The binder covers a mostly helical surface of 50S ribosomal protein L29 from Planctomycetaceae: two helical stretches and the loop between them, where arginines are interspersed with aromatic and aliphatic side chains.

Target, possibly one domain of the protein: MSTTDRLHVEITGRQQELLLEGLRFVTSSVRLRREDPTPETVANRRDQLNELYELVALIEGNAPAQMAMNS

Starting antibody Fv: VH: QVQLVQSGAEVKKPGASVKLSCKASGFSSKWTYLSWVRQAPGQGLEWMGEISLYFGMTNYAQKFQGRVTITADTSTSTAYMELSSLRSEDTAVYYCAREEIKLIPGGGRVWTDWLASWGQGTLVTVSS VL: DIQMTQSPSSLSASVGDKVTITCHASQGIRGALAWYQQKPGKAPKPLIYAASYLLSGVPSRFSGGGSGADYTLTISSLQPEDFATYYCQQYVGPEKTFGQGTKVEIK

Predicted structure:
Amino acid sequence: MSTTDRLHVEITGRQQELLLEGLRFVTSSVRLRREDPTPETVANRRDQLNELYELVALIEGNAPAQMAMNS
Amino acid sequence: QVQLVQSGAEVKKPGASVKLSCKASGFSSKWTYLSWVRQAPGQGLEWMGEISLYFGMTNYAQKFQGRVTITADTSTSTAYMELSSLRSEDTAVYYCAREEIKLIPGGGRVWTDWLASWGQGTLVTVSS
Amino acid sequence: DIQMTQSPSSLSASVGDKVTITCHASQGIRGALAWYQQKPGKAPKPLIYAASYLLSGVPSRFSGGGSGADYTLTISSLQPEDFATYYCQQYVGPEKTFGQGTKVEIK
Repeated sequence: MSTTDRLHVEITGRQQELLLEGLRFVTSSVRLRREDPTPETVANRRDQLNELYELVALIEGNAPAQMAMNS
Repeated sequence: QVQLVQSGAEVKKPGASVKLSCKASGFSSKWTYLSWVRQAPGQGLEWMGEISLYFGMTNYAQKFQGRVTITADTSTSTAYMELSSLRSEDTAVYYCAREEIKLIPGGGRVWTDWLASWGQGTLVTVSS
Repeated sequence: DIQMTQSPSSLSASVGDKVTITCHASQGIRGALAWYQQKPGKAPKPLIYAASYLLSGVPSRFSGGGSGADYTLTISSLQPEDFATYYCQQYVGPEKTFGQGTKVEIK
């Protein structure tokens, strides 16, 4: 049961820009971070990048952001 | 439409450096990552490194660490690749390519990244 | 780094043949694989991303598959314009790497 595990917030266009700037920085850092490729680091990196890009899509107002605005 | 226009051919002597440019247009630099890929005559593709155009963060292939420097000028949407201590085996066509980021539909939205748009290539010839 | 090994290095086939090219990664890459076609004197052209997703404008005779460390590119009915060299490329790790290429020649 998870009727309360989603947040609904309203943010300004300026707040949206700030959130996206932070996400761009973190995403770039994770994407370009030098690390030895092991099964674990590869999986962790991909999982983290998937989550970051999904958050970016949500904040930009793409398909995931439509779901967040309605919950 | 995305366009990547590279600087012209270069002829260099062993020991010199070369600096190539790649001007990107038709997209926002905020999410743009550019790779440099080279191909020696009759040989395969070799990834050299990448840069975030917006932040200037870089990642280099181990083989080129210490010889390659990739930089960007965000105001002109231009990336540069400098290769130092040139040798004859550095004779190649050098490409810049834009990485595409796409969320794949399905259970988890999955980031994916491939070299979607390629520049025309720049021939660098290293000979004495 | 993650090494990519393509098989075969070259092949010759007749128009209409089914062609399969394989790509083996030195470790699992979770489907983070692209295929490129390159004709002489031209920049590579992407065909497939995420192992199996065809890019817009790529003929449906091209398909990709595989998982883990082993991937394939299939051309179901080879056409004269498919004469080219094909490369796989992994992008699961920070250092991206290409296979050595497979040259396809049409008889």

Numbering is sequential along each chain. Binder residues are labelled heavy or light, and all others belong to the target. At the start, CDR-H1 and CDR-H2 cover the stretch from E21 to L32, CDR-H3 reaches R31, N50 and Y53, and the light chain lies over P37 to R46. All structures and shifts in binding here are computed predictions, unconfirmed by measurement.

## Trial 1

Heavy S52->D / heavy V110->T is predicted to bind more tightly than the starting design. Heavy S52 only grazes target S28 and L32, whereas the aspartate packs against S28 and hydrogen-bonds to it, a carboxylate being a good partner for a hydroxyl. Heavy W31 also gains a hydrogen bond to S28, and heavy K30 leaves the like-charged R24. Heavy 110 stays marginal, so the aspartate is the likelier contributor, though neither change is tested alone. Both enter the running best.

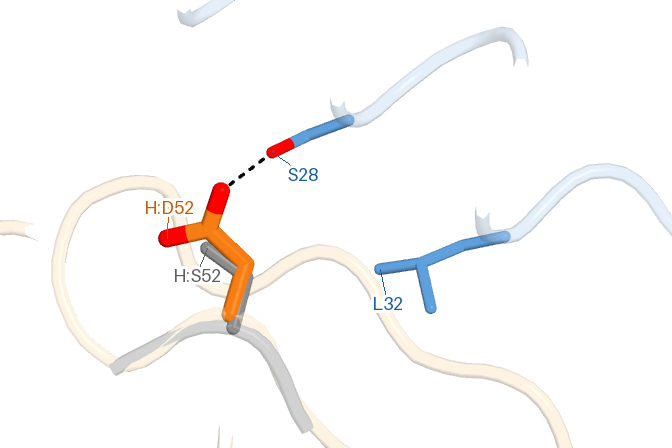
Heavy S52->D beside target S28 and L32, with the old side chain gray, the new one orange and target residues blue. These views use one predicted model apiece and draw its polar contacts as dashes; a bond that most other predictions lack is treated as absent in the text.

## Trial 2

Heavy Y33->P / heavy L103->R is a large predicted loss against the running best. No reliable pose emerges, so any explanation rests on the old contacts. Proline removes a tyrosine that hydrogen-bonds to target S28 and lies against R31 and L32, while arginine puts charge where leucine meets Y53.

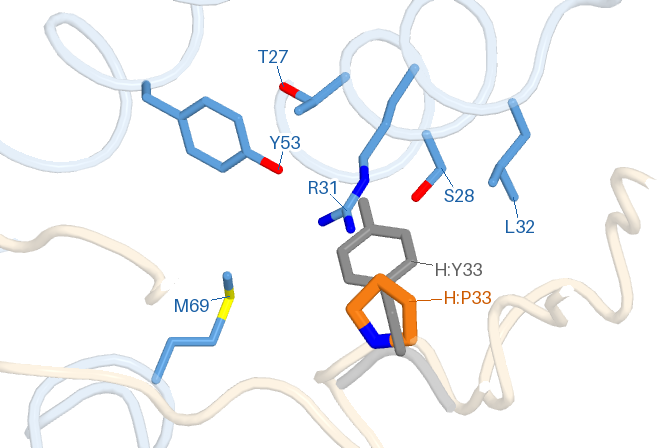
Heavy Y33->P, overlaid on the earlier pose, with target S28, R31 and L32.

## Trial 3

Light V92->K / light E95->Y is computed to be strongly unfavorable. The variant cannot be placed with confidence. Light V92 normally touches target V42 and makes a backbone hydrogen bond to R45, while light E95 skirts R34. Adding a lysine and removing an acid plausibly suits this arginine-rich area poorly.

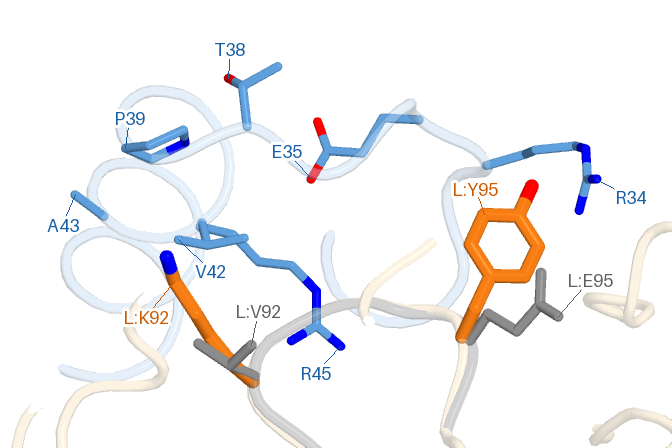
Light V92->K / light E95->Y, overlaid on the earlier pose, with target R34, V42 and R45.

## Trial 4

Heavy W31->Y / heavy R109->N leaves predicted binding about the same. The smaller ring keeps target R24 but gives up T27, Y53 and the hydrogen bond to S28. New hydrogen bonds from heavy N109 to E54 and heavy T110 to R46 may compensate. The pair is not kept.

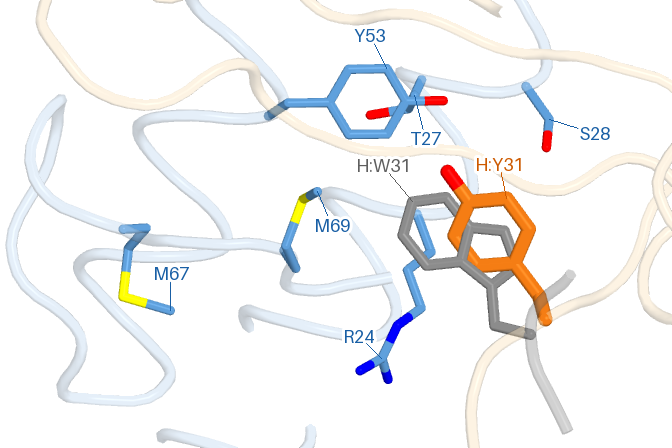
Heavy W31->Y with target R24, T27, S28 and Y53.

## Trial 5

Heavy S28->R / light G93->P is expected to be a much weaker binder. Heavy 28 has no lasting target contact in either form. The proline gains packing on target R45 and L49, but the pose shifts: heavy W111 loses its backbone hydrogen bond to N50, heavy R109 leaves E54 and light I2 leaves P37. The local gain may come at the expense of the wider fit.

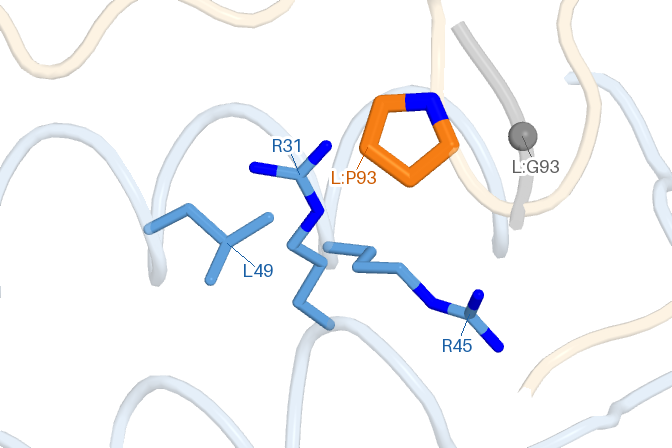
Light G93->P with target R31, R45 and L49.

## Trial 6

Heavy L103->I / light G93->L is far inferior by the score. Isoleucine keeps the contact with target Y53, and the new leucine reaches P37. Elsewhere some packing is gained and some lost, including that of heavy Y54 on E21. These contacts do not explain so large a drop.

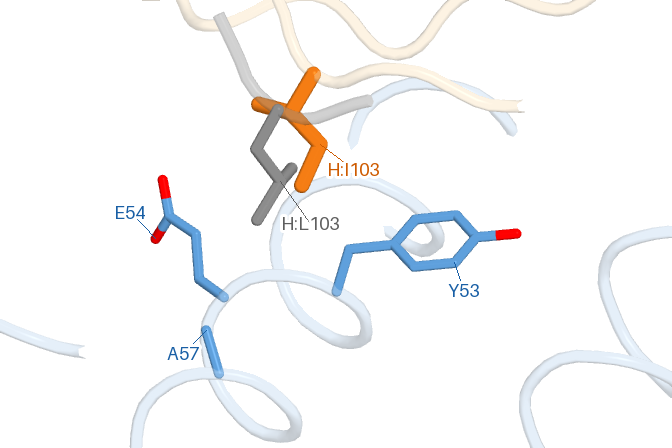
Heavy L103->I with target Y53, E54 and A57.

## Trial 7

Heavy Y33->F / heavy D52->A is predicted to bind more weakly. Phenylalanine preserves the ring's packing, but neither new side chain can hydrogen-bond to target S28. Heavy W31 also loses its bond to S28, and heavy E50 its salt bridge to R31. Packing alone seems unable to replace this polar network.

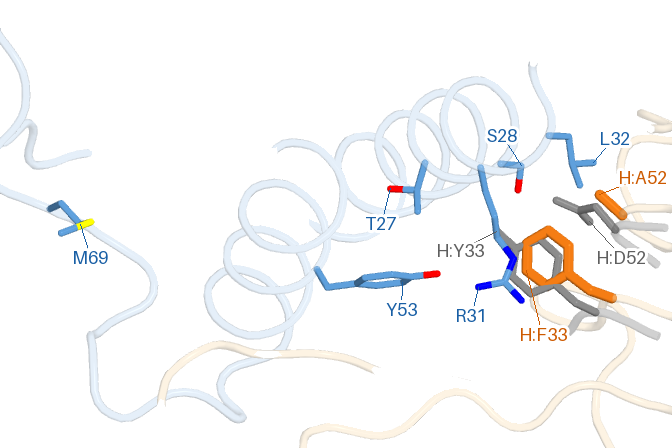
Heavy Y33->F / heavy D52->A with target S28, R31 and L32.

## Trial 8

Heavy Y33->V / heavy D52->H brings a large predicted loss. Two hydrogen-bond partners of target S28 are replaced, and the complex has no dependable pose. Valine probably cannot fill the tyrosine's space, and histidine may fit poorly in the aspartate's.

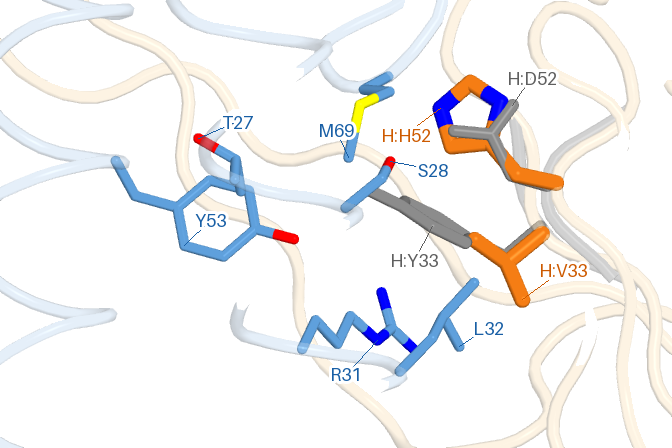
Heavy Y33->V / heavy D52->H, overlaid on the earlier pose, with target S28, R31 and L32.

## Trial 9

Light E95->P / light K96->W is computed to be highly unfavorable. Removing a lysine close to target R31 should ease repulsion, yet no trustworthy pose results. Proline's rigidity or tryptophan's bulk may distort CDR-L3.

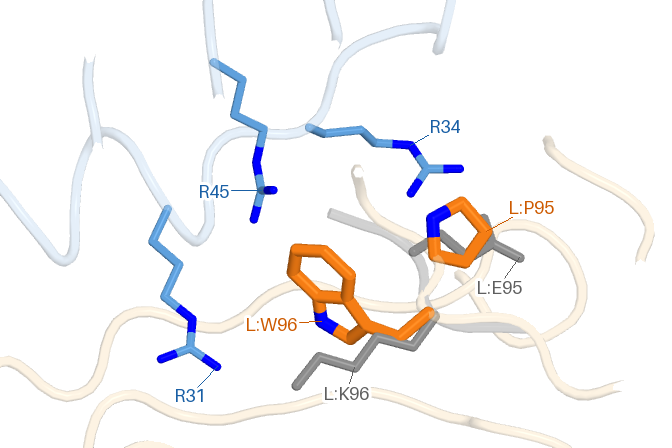
Light E95->P / light K96->W, overlaid on the earlier pose, with target R31, R34 and R45.

## Trial 10

With heavy Y33->S / light G93->Y, the design is predicted to bind far more weakly. Its placement is uncertain. Serine retains a hydroxyl but lacks the reach and ring that tyrosine brings to target S28, R31 and L32, while a large ring replacing glycine near R45 may crowd the light loop.

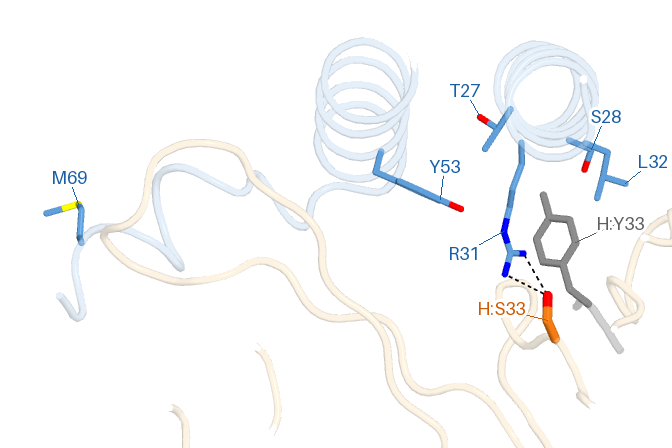
Heavy Y33->S with target S28, R31 and L32.

## Trial 11

Heavy Y54->K / light R30->G is computed to be roughly neutral. Lysine trades the tyrosine's hydrogen bond and packing at target E21 for a salt bridge, and glycine gives up the contact with A43. Either both changes matter little or they offset each other. The running best stands.

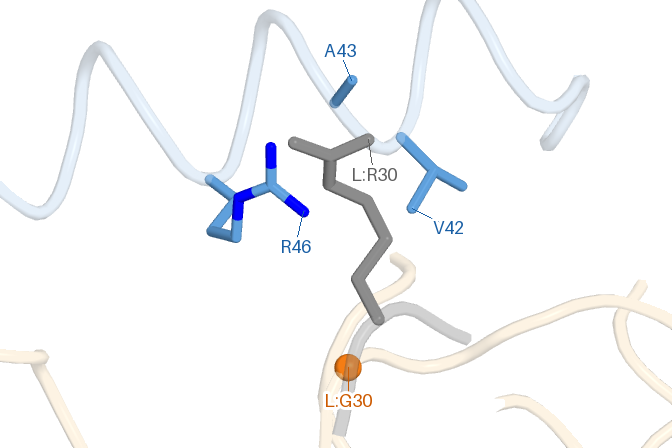
Light R30->G with target V42, A43 and R46.

## Trial 12

Heavy Y33->F / heavy D113->P is expected to be a far weaker binder. The ring still packs, but target S28 loses its hydrogen bonds to heavy 33 and heavy W31, and proline removes a salt bridge to R31. The drop exceeds that in trial 7, which shares the phenylalanine, suggesting a role for the charge or backbone shape at heavy D113.

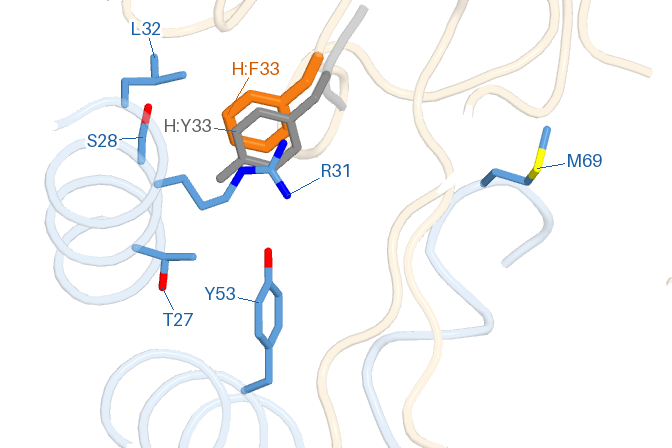
Heavy Y33->F with target T27, S28, R31 and L32.

## Trial 13

Heavy Y33->W / heavy R109->F gives a steep predicted loss. No convincing pose is found. Tryptophan lacks the hydroxyl that meets target S28 and may be too wide, while phenylalanine removes a positive charge beside E54.

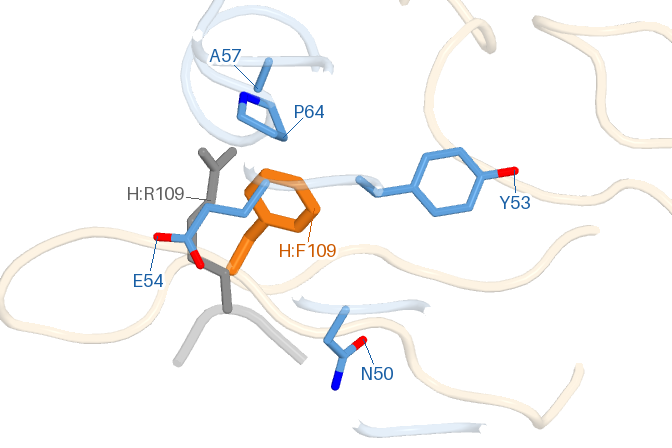
Heavy R109->F with target N50, Y53 and E54.

## Trial 14

Heavy K30->T / light R30->Y is a predicted gain. Light R30 rests only on target A43, whereas the tyrosine spreads over V42, A43 and R46. An uncharged ring plausibly suits this patch, covering the small nonpolar residues without repelling the arginine. Light G93 gains a backbone hydrogen bond to R45, and light Q27 shifts its packing from T38 to P39. Heavy 30 makes no stable contact either way, which points to the tyrosine without isolating it. Both changes join the running best.

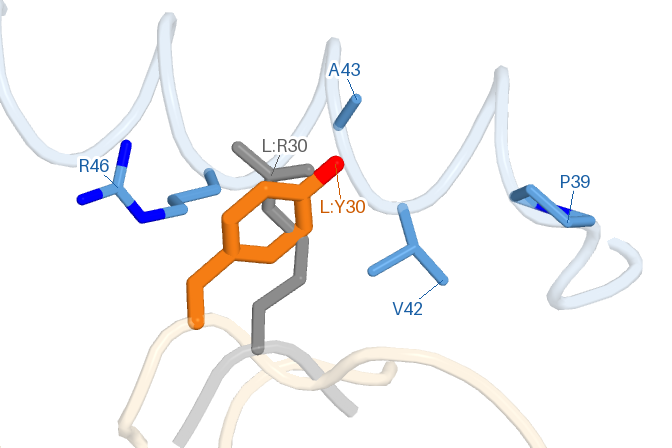
Light R30->Y with target P39, V42, A43 and R46.

## Trial 15

Heavy F55->K / heavy W111->Y is far inferior to the updated running best by the score. Lysine forms a salt bridge with target E21 and still touches F25, but loses R24, and neighbouring heavy Y54 lets go of E21. Heavy Y111 retains the tryptophan's contacts, so the disturbance in CDR-H2 is the more likely cause.

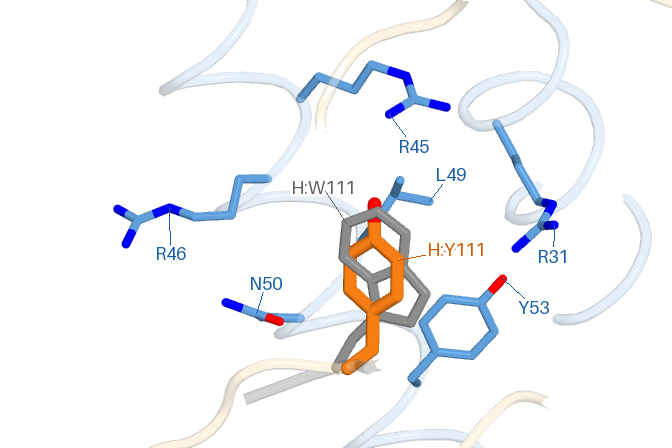
Heavy W111->Y with target L49, N50 and Y53.

## Trial 16

Heavy M57->Y / heavy L103->G is predicted to bind much more weakly. Tyrosine keeps target F25 but loses S28, and glycine abandons Y53 and E54. Heavy D52 no longer packs against S28, heavy R109 leaves E54, and heavy W111 touches N50 without its backbone hydrogen bond. Both loops appear less well seated.

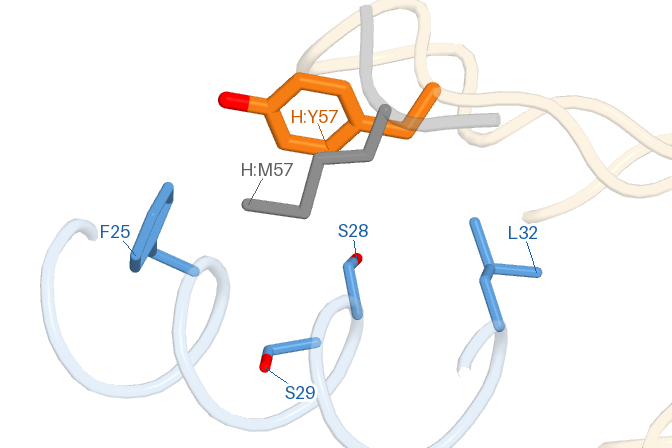
Heavy M57->Y with target F25, S28, S29 and L32.

## The resulting design

The best design overall combines trials 1 and 14: heavy K30->T / heavy S52->D / heavy V110->T / light R30->Y. It is expected to be a much stronger binder than the start, and its interface is modelled with confidence.

Final sequence: VH: QVQLVQSGAEVKKPGASVKLSCKASGFSSTWTYLSWVRQAPGQGLEWMGEIDLYFGMTNYAQKFQGRVTITADTSTSTAYMELSSLRSEDTAVYYCAREEIKLIPGGGRTWTDWLASWGQGTLVTVSS VL: DIQMTQSPSSLSASVGDKVTITCHASQGIYGALAWYQQKPGKAPKPLIYAASYLLSGVPSRFSGGGSGADYTLTISSLQPEDFATYYCQQYVGPEKTFGQGTKVEIK

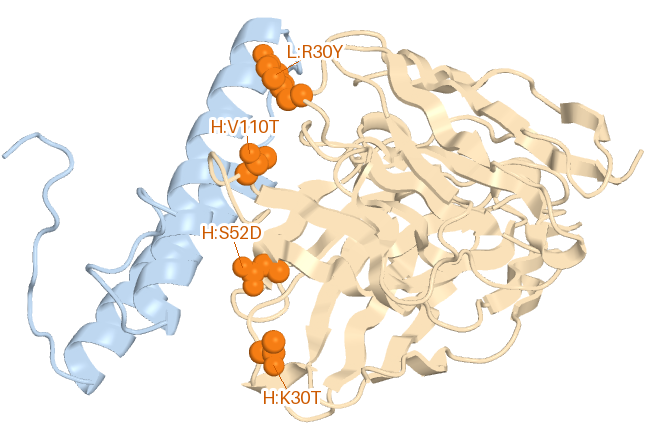
The whole final complex, with the target pale blue, the binder pale orange and side chains that differ from the start as orange spheres.

## What this target wants

The predictions favor a polar core around target S28 and R31. Heavy W31, heavy Y33 and heavy D52 hydrogen-bond to the serine, while heavy E50, heavy E99 and heavy D113 offer acids to the arginine. Tyrosine at heavy 33 supplies both ring and hydroxyl, and every variant replacing it is a predicted loss, although each carries a second change.

Around this core, the predictions favor aromatic and nonpolar packing: heavy F55 and heavy M57 on F25; heavy I101, heavy L103 and heavy W111 on Y53; and light Y30 and light V92 on V42 and R46. Heavy 31 and heavy 54 appear to allow some variation.

They disfavor pairs of changes that enlarge light G93, put proline into the contacting loops, or replace nonpolar packing residues with positive charges. A new contact is best sought where it leaves the network around S28 and R31, and the packing beside it, intact.